Mutating a minibinder against a SnoaL-like protein

The target is a SnoaL-like domain-containing protein from a Nitrososphaerota archaeon. Its binding site spans helices, loops and a little strand, with hydrophobic side chains set among charged ones.

Target sequence: MRVQEEERQKILSRVMAVPEAISMKNKSRILKMYDSFNPKFSSFEDVPDYSLVDGSRFRRFIEELSEIKSASIDRQKVRLDFLAKDVALVTGVDDWRIETRGRVSKGRSRFTIIFWRRGTWKVIHEHFTRIPRQKDG

Starting minibinder, 67 residues: DDDDLDDFDSEEGQALIMRFLELHKMAENTTDKAEKKAIYSEIYALAKAHGLEKYFVSDNILEVLAQ

Predicted starting complex, target first:
């Protein structure tokens, strides 16, 4: 199987654009990068109740971004492997900090992201798993 | 060329994206097949008018419209 370097750079650009779009609360850019109108879209989030999230529920989450005060996500250790001409597997780690009114939450999560090219590269599935804290400090 | 990450940061671009969200919600909430097909037709026409089919027109929409 042969994959062009241009397609790799497009996907990496999108992978790295997601943290920025969330930080800026740029809902439209997120919705262009996620195939959430596709019935095949799904996501496992690292928050309760850990149920599979479909596209409709994902879009509600994105609409609710305006309700947070700030978010920062340091996406790191990104690895991209083409599984097929139009399918890419992306893995990595996020260090994240989210502020709501008067409350700051932070954590570290592993992610697995599947990109599928149907006209353009969009996220068709993602899976976040919280990395537990080892100790107090 | 960065066609796949179009800059829709403008108020007009964001309003367009929010219209797609609303149309998809209407389609998902509709049980009448003829009404759902009409909404999908509107989604397709709006997407085509703006060159956004690859972002907002899924294969299930195309399958319904082809019937």
């Amino acid at each position: 199987m042969r994959v062009q370097e241009e397609e790799r750079q497009k996907i990496l650009s999108r992978v790295m654009a997601v943290p920025e779009a969330i930080s800026m609360k740029n809902k439209s850019r997120i919705l262009k990068m996620y195939d959430s109108f596709n019935p095949k879209f799904s996501s496992f989030e690292d928050v309760p109740d850990y149920s599979l999230v479909d596209g409709s529920r994902f879009r509600r989450f994105i609409e609710e971004l305006s309700e947070i005060k700030s978010a920062s996500i340091d996406r790191q250790k990104v690895r991209l492997d083409f599984l097929a001409k139009d399918v890419a597997l992306v893995t990595g780690v996020d260090d994240w900090r989210i502020e709501t009114r008067g409350r700051v939450s932070k954590g570290r999560s592993r992610f697995t992201i599947i990109f599928w090219r149907r006209g353009t590269w969009k996220v068709i599935h993602e899976h976040f798993t919280r990395i537990p804290r080892q100790k107090d400090g | 060329d960065d066609d796949d990450l179009d800059d829709f940061d403008s108020e007009e671009g964001q309003a367009l994206i929010m219209r797609f969200l609303e149309l998809h919600k209407m389609a998902e909430n509709t049980t009448d097949k003829a009404e759902k097909k009409a909404i999908y037709s509107e989604i397709y026409a709006l997407a085509k008018a703006h060159g956004l089919e690859k972002y907002f027109v899924s294969d299930n929409i195309l399958e319904v419209l082809a019937q």

All structures and binding effects described here are computed predictions, not measurements. Each variant is made from and compared with the reference, the best design so far, and its mutations are carried forward only if it becomes the new reference.

What do p.Phe20Met and p.Ser58Val do to the starting binder? They leave it about level by the score, so the reference stands. In the binder's first helix, Met20 only grazes target Phe37, as phenylalanine does. Binder loop residue Val58 fits more closely than serine against target Phe37 and Asn38, but the pair brings no net benefit.

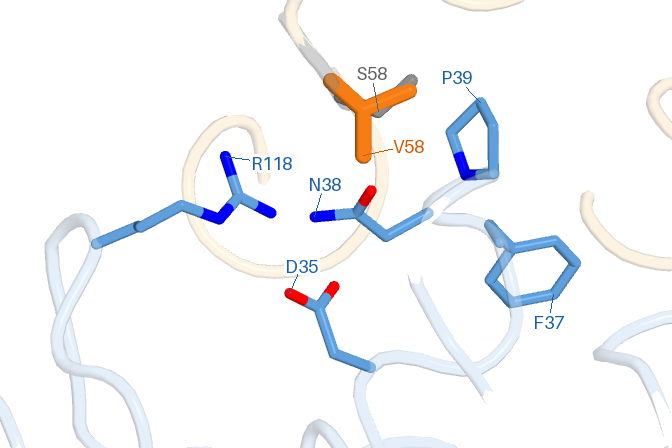
The p.Ser58Val mutation, with the old side chain gray, the new one orange, and target residues including Phe37, Asn38 and Pro39 blue. The close-ups each come from a single predicted structure, whose polar contacts are dashed; the discussion ignores those that don't recur across predictions.

How does p.Tyr55Arg, in the binder's third helix, fare? It is superior by the score and becomes the reference. Tyrosine rests against target Lys32 and Thr120, whereas arginine hydrogen-bonds to the backbone of target Leu31 and Lys32 and lies along Lys32 and Lys122. Arginine readily donates hydrogen bonds to carbonyls, which probably outweighs the nearby positive charge of Lys122.

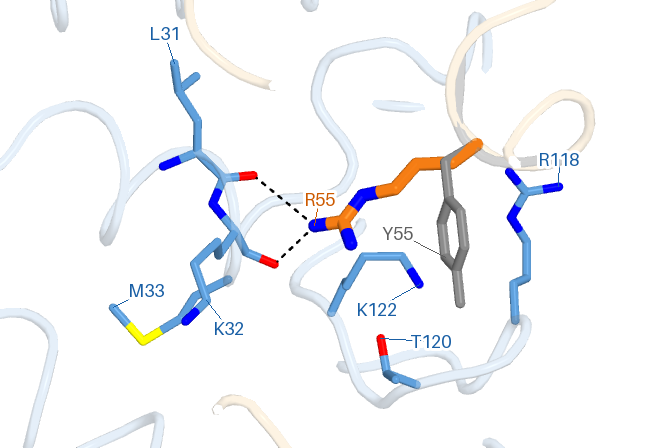
The p.Tyr55Arg mutation near target Leu31, Lys32 and Lys122, with the old binder laid onto the new pose.

What follows from combining p.Phe8Trp and p.Phe20Tyr? The variant is far inferior by the score. In the reference, binder loop residue Phe8 leans on target Lys32, and binder Phe20 skims target Phe37. Both replacements are larger and more polar, but no reliable bound structure emerges, so neither can be singled out.

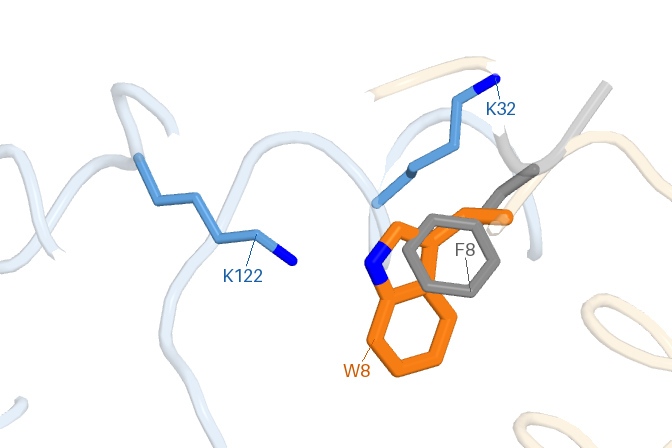
The p.Phe8Trp mutation beside target Lys32 and Lys122.

What happens when p.Asp3Glu and p.Asp9Glu lengthen two acids in the binder's opening loop? By the score, the result is greatly inferior. Binder Asp3 lightly contacts target Arg14, Gly119 and Thr120, while binder Asp9 forms salt bridges with target Arg29 and Lys32. Charge is preserved, so reach or loop shape may matter, but the variant cannot be placed with confidence.

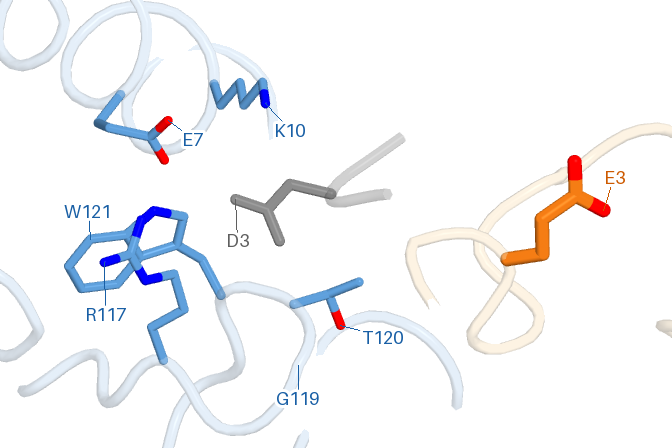
The p.Asp3Glu mutation near target Lys10, Gly119 and Thr120, with the variant laid onto the reference pose.

How does the binder respond to p.Asp4Ser with p.Ile17Thr? It becomes far inferior by the score. Binder Asp4 only brushes target Arg14 in the reference, while Ile17, in the binder's first helix, sits against target Leu31 and Lys32. A smaller, polar threonine might cover that patch poorly, though the paired mutations and an uncertain pose leave the cause open.

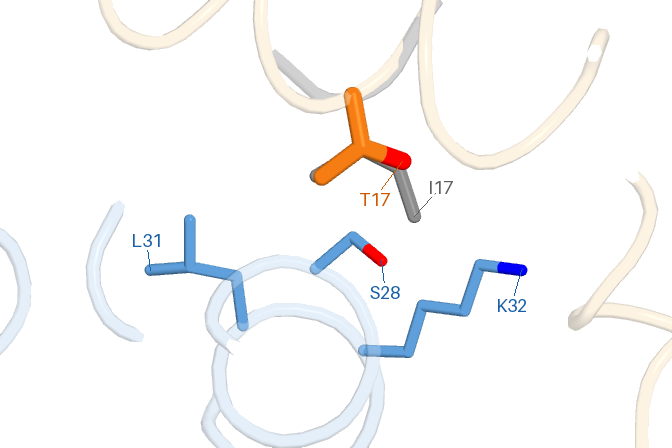
The p.Ile17Thr mutation beside target Ser28, Leu31 and Lys32.

What does p.Phe20Thr do alone? It makes the design markedly inferior by the score, with no dependable pose. The faint contact between binder Phe20 and target Phe37 does not explain this. Since methionine is tolerated alongside p.Ser58Val, the short, branched threonine may be unsettling the binder's own helix or core.

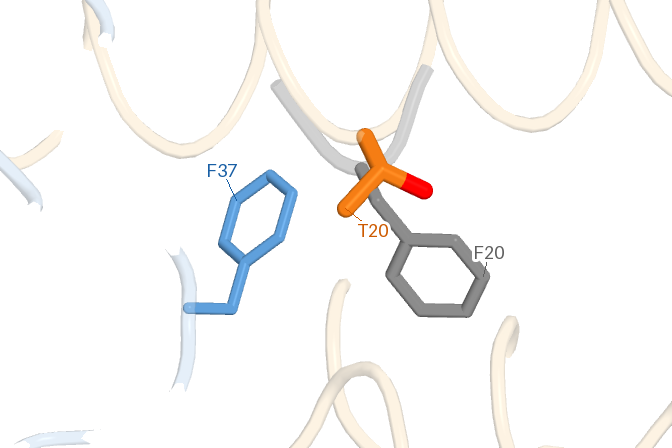
The p.Phe20Thr mutation beside target Phe37.

Where do p.Leu5Tyr and p.Lys25Trp leave the design? It is far inferior by the score. Binder Leu5 just reaches target Lys32, and binder Lys25 forms a salt bridge from the first helix to target Glu63. Tryptophan cannot supply that charge, a possible cost, but the complex is too uncertain to separate the two mutations.

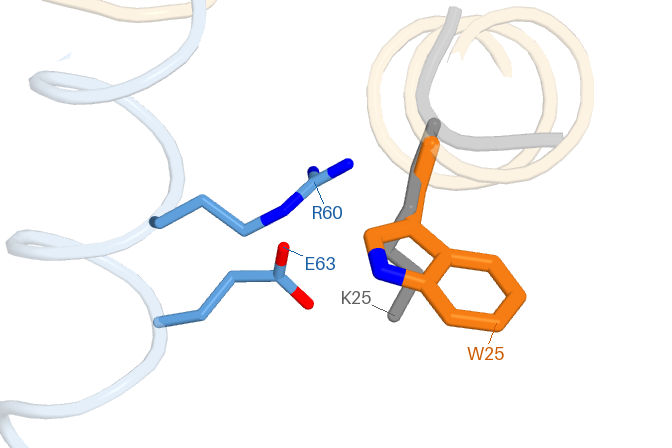
The p.Lys25Trp mutation near target Arg60 and Glu63, with the variant laid onto the reference pose.

What comes of p.Met18His in the same helix? The variant is inferior by the score, and by a wide margin. Binder Met18 lies against target Lys27 and Ser28. A polar ring may fit less readily than flexible methionine, although there is no trustworthy pose to confirm it.

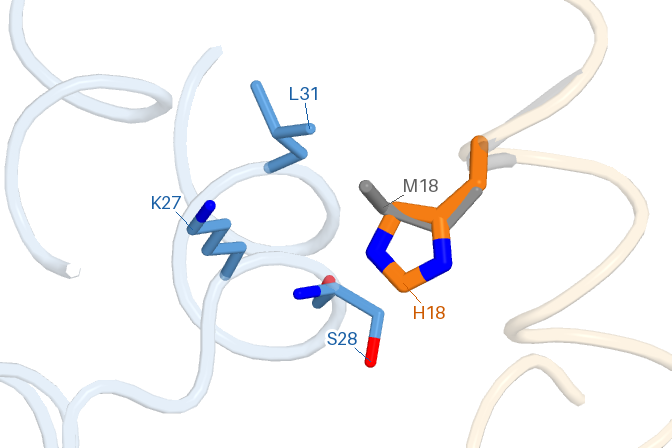
The p.Met18His mutation near target Lys27, Ser28 and Leu31, with the variant laid onto the reference pose.

How does p.Leu21Met compare? Superior by the score, it is the new reference. From the binder's first helix, leucine contacts target Leu31, Arg59 and Glu63, and methionine keeps Leu31 and Arg59. No added contact explains the gain, though an unbranched chain may settle more comfortably between them.

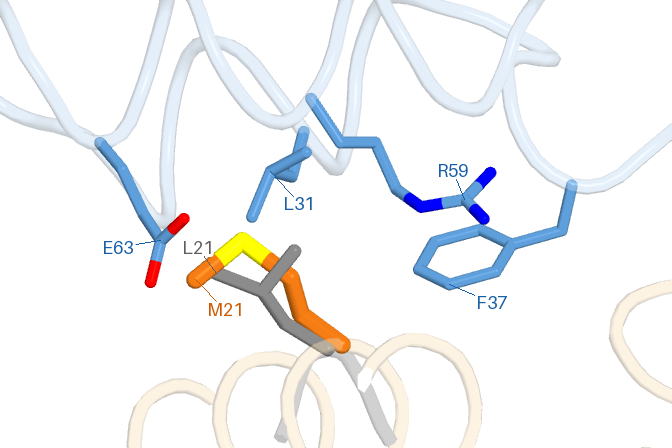
The p.Leu21Met mutation among target Leu31, Phe37, Arg59 and Glu63.

What is the effect of p.Phe8Glu together with p.Gly13Asp? The pair is superior by the score, and both enter the reference. Binder position 8 trades ring packing against target Lys32 for a backbone hydrogen bond to it. In the binder's first helix, Asp13 forms a salt bridge with the same lysine, where glycine has no steady contact. Binder Asp4 also gains hydrogen bonds to target Thr120 and contact with Gly119. Added negative charge plausibly suits this basic surface, but neither mutation can take sole credit.

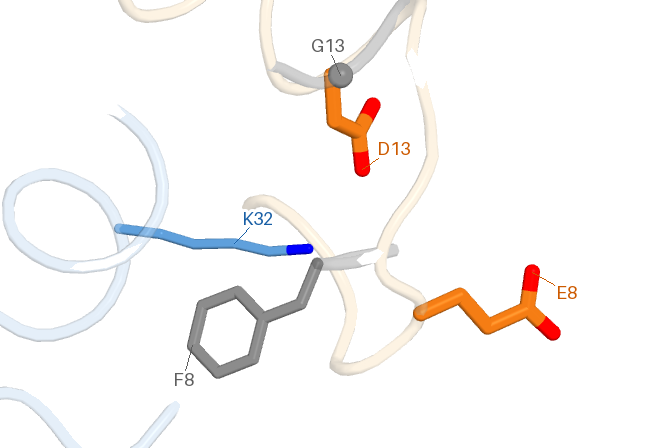
The p.Phe8Glu and p.Gly13Asp mutations around target Lys32, with the old binder laid onto the new pose.

What about p.Ile17Leu with p.His24Phe, both in the first helix? By the score this variant is superior, and it takes over as the reference. Binder Leu17 keeps target Ser28, Leu31 and Lys32 as partners, and binder Phe24 keeps target Phe37, perhaps giving a better hydrophobic fit between them. Binder Met21 now reaches Phe37 too, and binder Asp6 gains a salt bridge to Lys32, while binder Met18 loses its contacts with target Lys27 and Ser28.

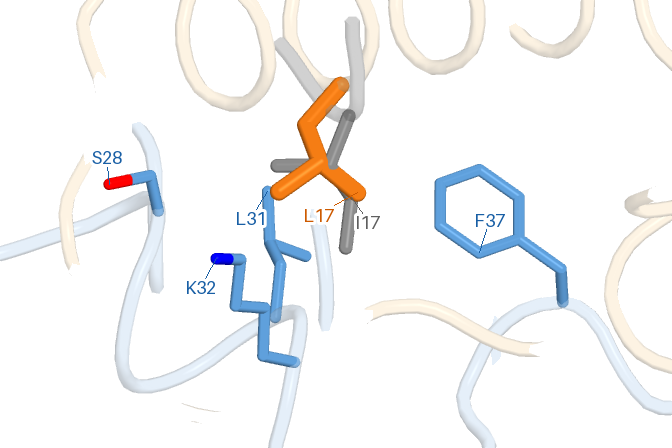
The p.Ile17Leu mutation among target Ser28, Leu31, Lys32 and Phe37.

How do p.Leu5Ile and p.Lys25Gln fare together? They are far inferior by the score. Binder Ile5 still touches target Lys32, but binder Asp6 and Asp13 lose their salt bridges to it. Neutral Gln25 on the binder also gives up the salt bridge to target Glu63. Either disturbance could contribute.

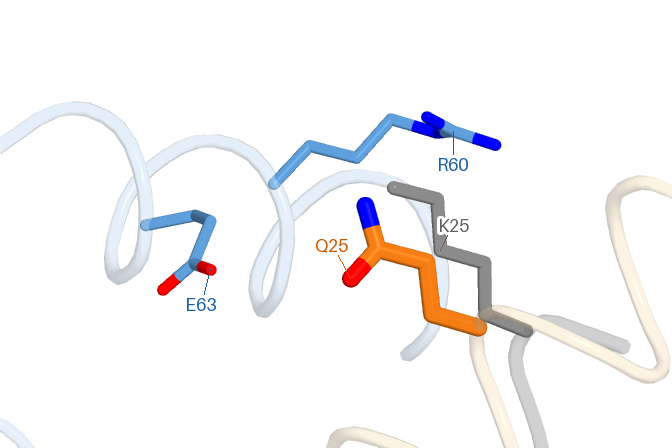
The p.Lys25Gln mutation beside target Arg60 and Glu63.

What does p.Phe56Tyr do in the third helix? It yields a greatly inferior variant by the score. Either ring meets target Phe37, so that contact does not explain the drop. The added hydroxyl may shift the binder, whose Asp4 loses contact with target Gly119 and the Thr120 backbone, and whose Leu5 leaves target Lys32, despite new contacts elsewhere.

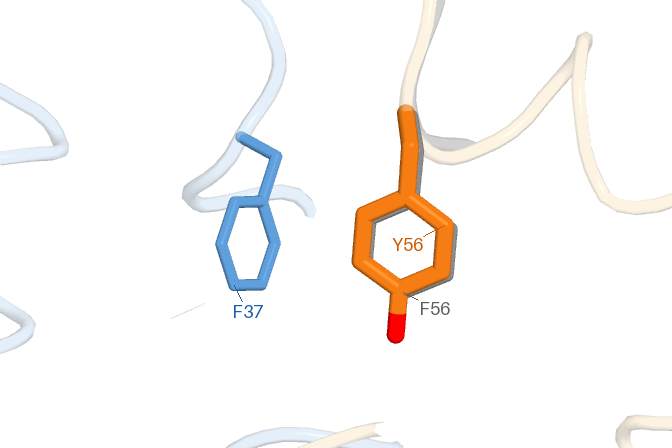
The p.Phe56Tyr mutation beside target Phe37.

Where does p.Arg55Gln stand against the reference? By the score, it is far inferior. Glutamine only grazes target Leu31, Phe37 and Lys122, lacking arginine's hydrogen bonds to the target backbone, probably because it is too short. Binder Asp4 also loses its hydrogen bonds to target Thr120.

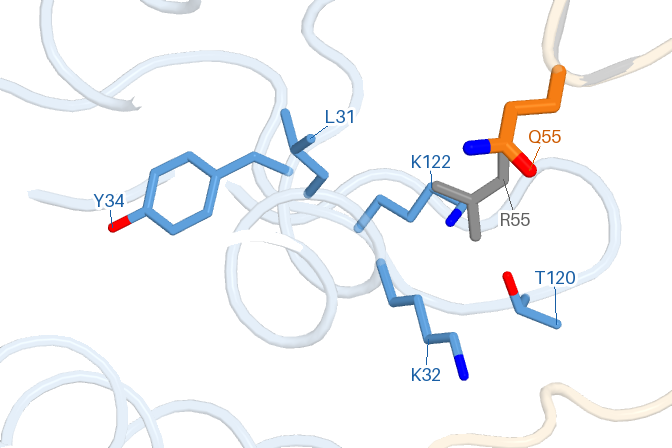
The p.Arg55Gln mutation near target Leu31, Lys32, Thr120 and Lys122.

And what is the outcome of p.Arg55Leu? This variant is markedly inferior by the score. Leucine rests against target Lys122 without any charge repulsion, but its side chain cannot form hydrogen bonds. Together with the tyrosine and glutamine results, this suggests that bonding to the target backbone is what favors arginine.

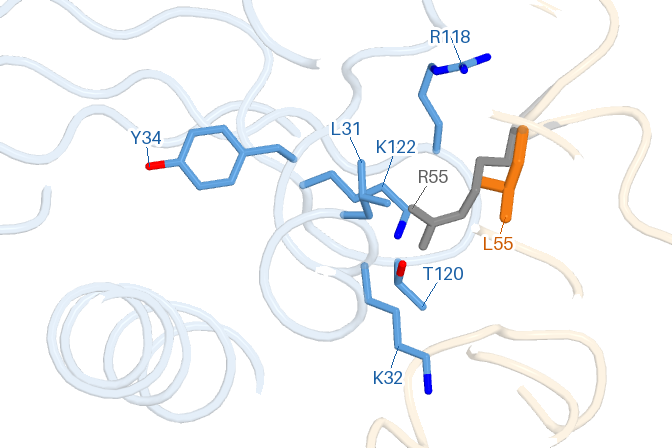
The p.Arg55Leu mutation near target Leu31, Lys32 and Lys122.

What happens with p.Asp4Gln in the opening loop? The design is inferior by the score. In the reference, binder Asp4 hydrogen-bonds to the side chain and backbone of target Thr120 and forms a salt bridge with target Lys122. Glutamine merely rests on Thr120, suggesting that a short acid suits this spot.

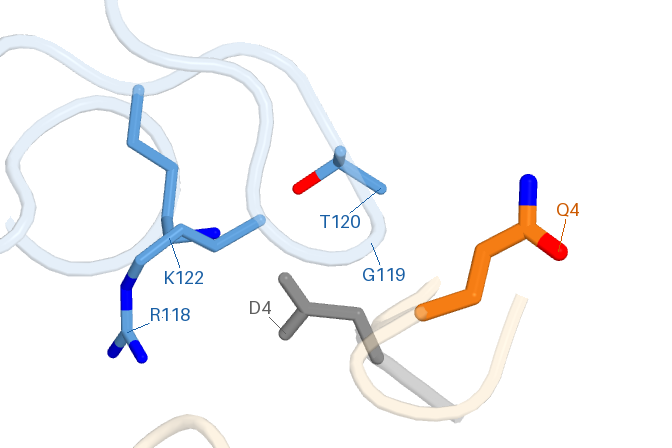
The p.Asp4Gln mutation beside target Arg118, Gly119, Thr120 and Lys122.

How does p.Asp7Ser combined with p.Glu28Tyr turn out? The combination is far inferior by the score. Binder position 7 exchanges a salt bridge with target Arg14 for a backbone hydrogen bond to target Lys32. Binder Tyr28 still touches target Ser56 but lacks glutamate's hydrogen bond to it and salt bridges to target Arg59 and Arg60. Lost charge pairing is a likely cause, though each mutation's share is unknown.

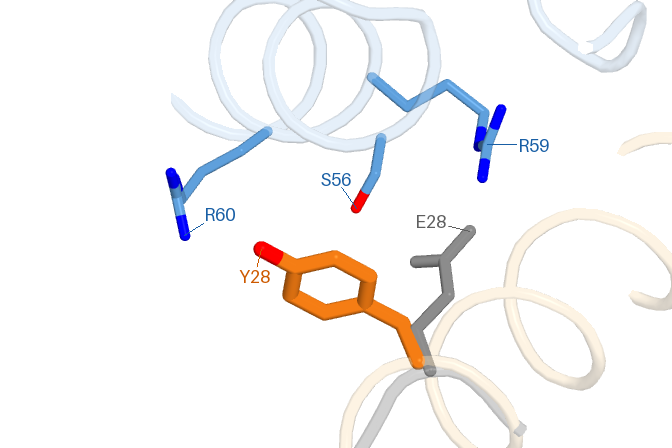
The p.Glu28Tyr mutation beside target Ser56, Arg59 and Arg60.

The best design overall carries p.Phe8Glu, p.Gly13Asp, p.Ile17Leu, p.Leu21Met, p.His24Phe and p.Tyr55Arg. It is far superior to the start by the score, and its interface is predicted with confidence.

Final sequence: DDDDLDDEDSEEDQALLMRFMELFKMAENTTDKAEKKAIYSEIYALAKAHGLEKRFVSDNILEVLAQ

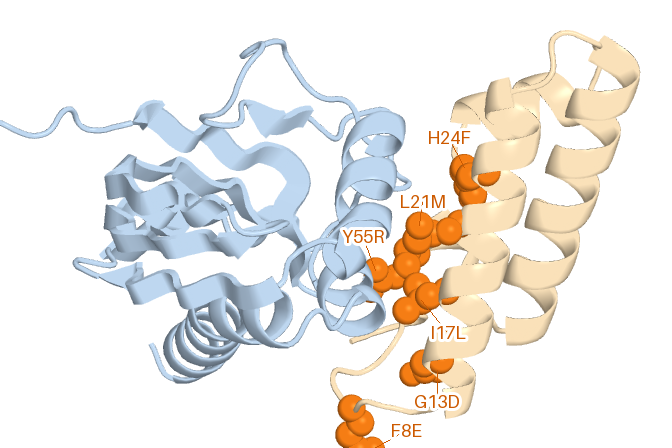
The whole final complex, with the target pale blue, the binder pale orange and side chains that differ from the start as orange spheres.

The predictions favor a hydrophobic center with matched charges around it. Binder Leu17 and Met21 cover target Leu31, while binder Phe20, Met21, Phe24 and Phe56 gather around target Phe37. Binder position 55 does best with arginine, which reaches the backbone of target Leu31 and Lys32. Around the rim, binder acids meet target bases: Asp4 with Lys122, Asp6 and Asp13 with Lys32, Asp7 with Arg14, and Glu28 with Arg59 and Arg60. Binder Lys25 supplies the opposite pairing, with target Glu63.

For predicted binding, the clearest binder changes to avoid are glutamine or leucine at 55, threonine at 20, histidine at 18, tyrosine at 56 and, less severely, glutamine at 4. Removing the charges at 7, 25 or 28, or lengthening the acids at 3 and 9, also looks unfavorable, although that evidence comes only from paired mutations.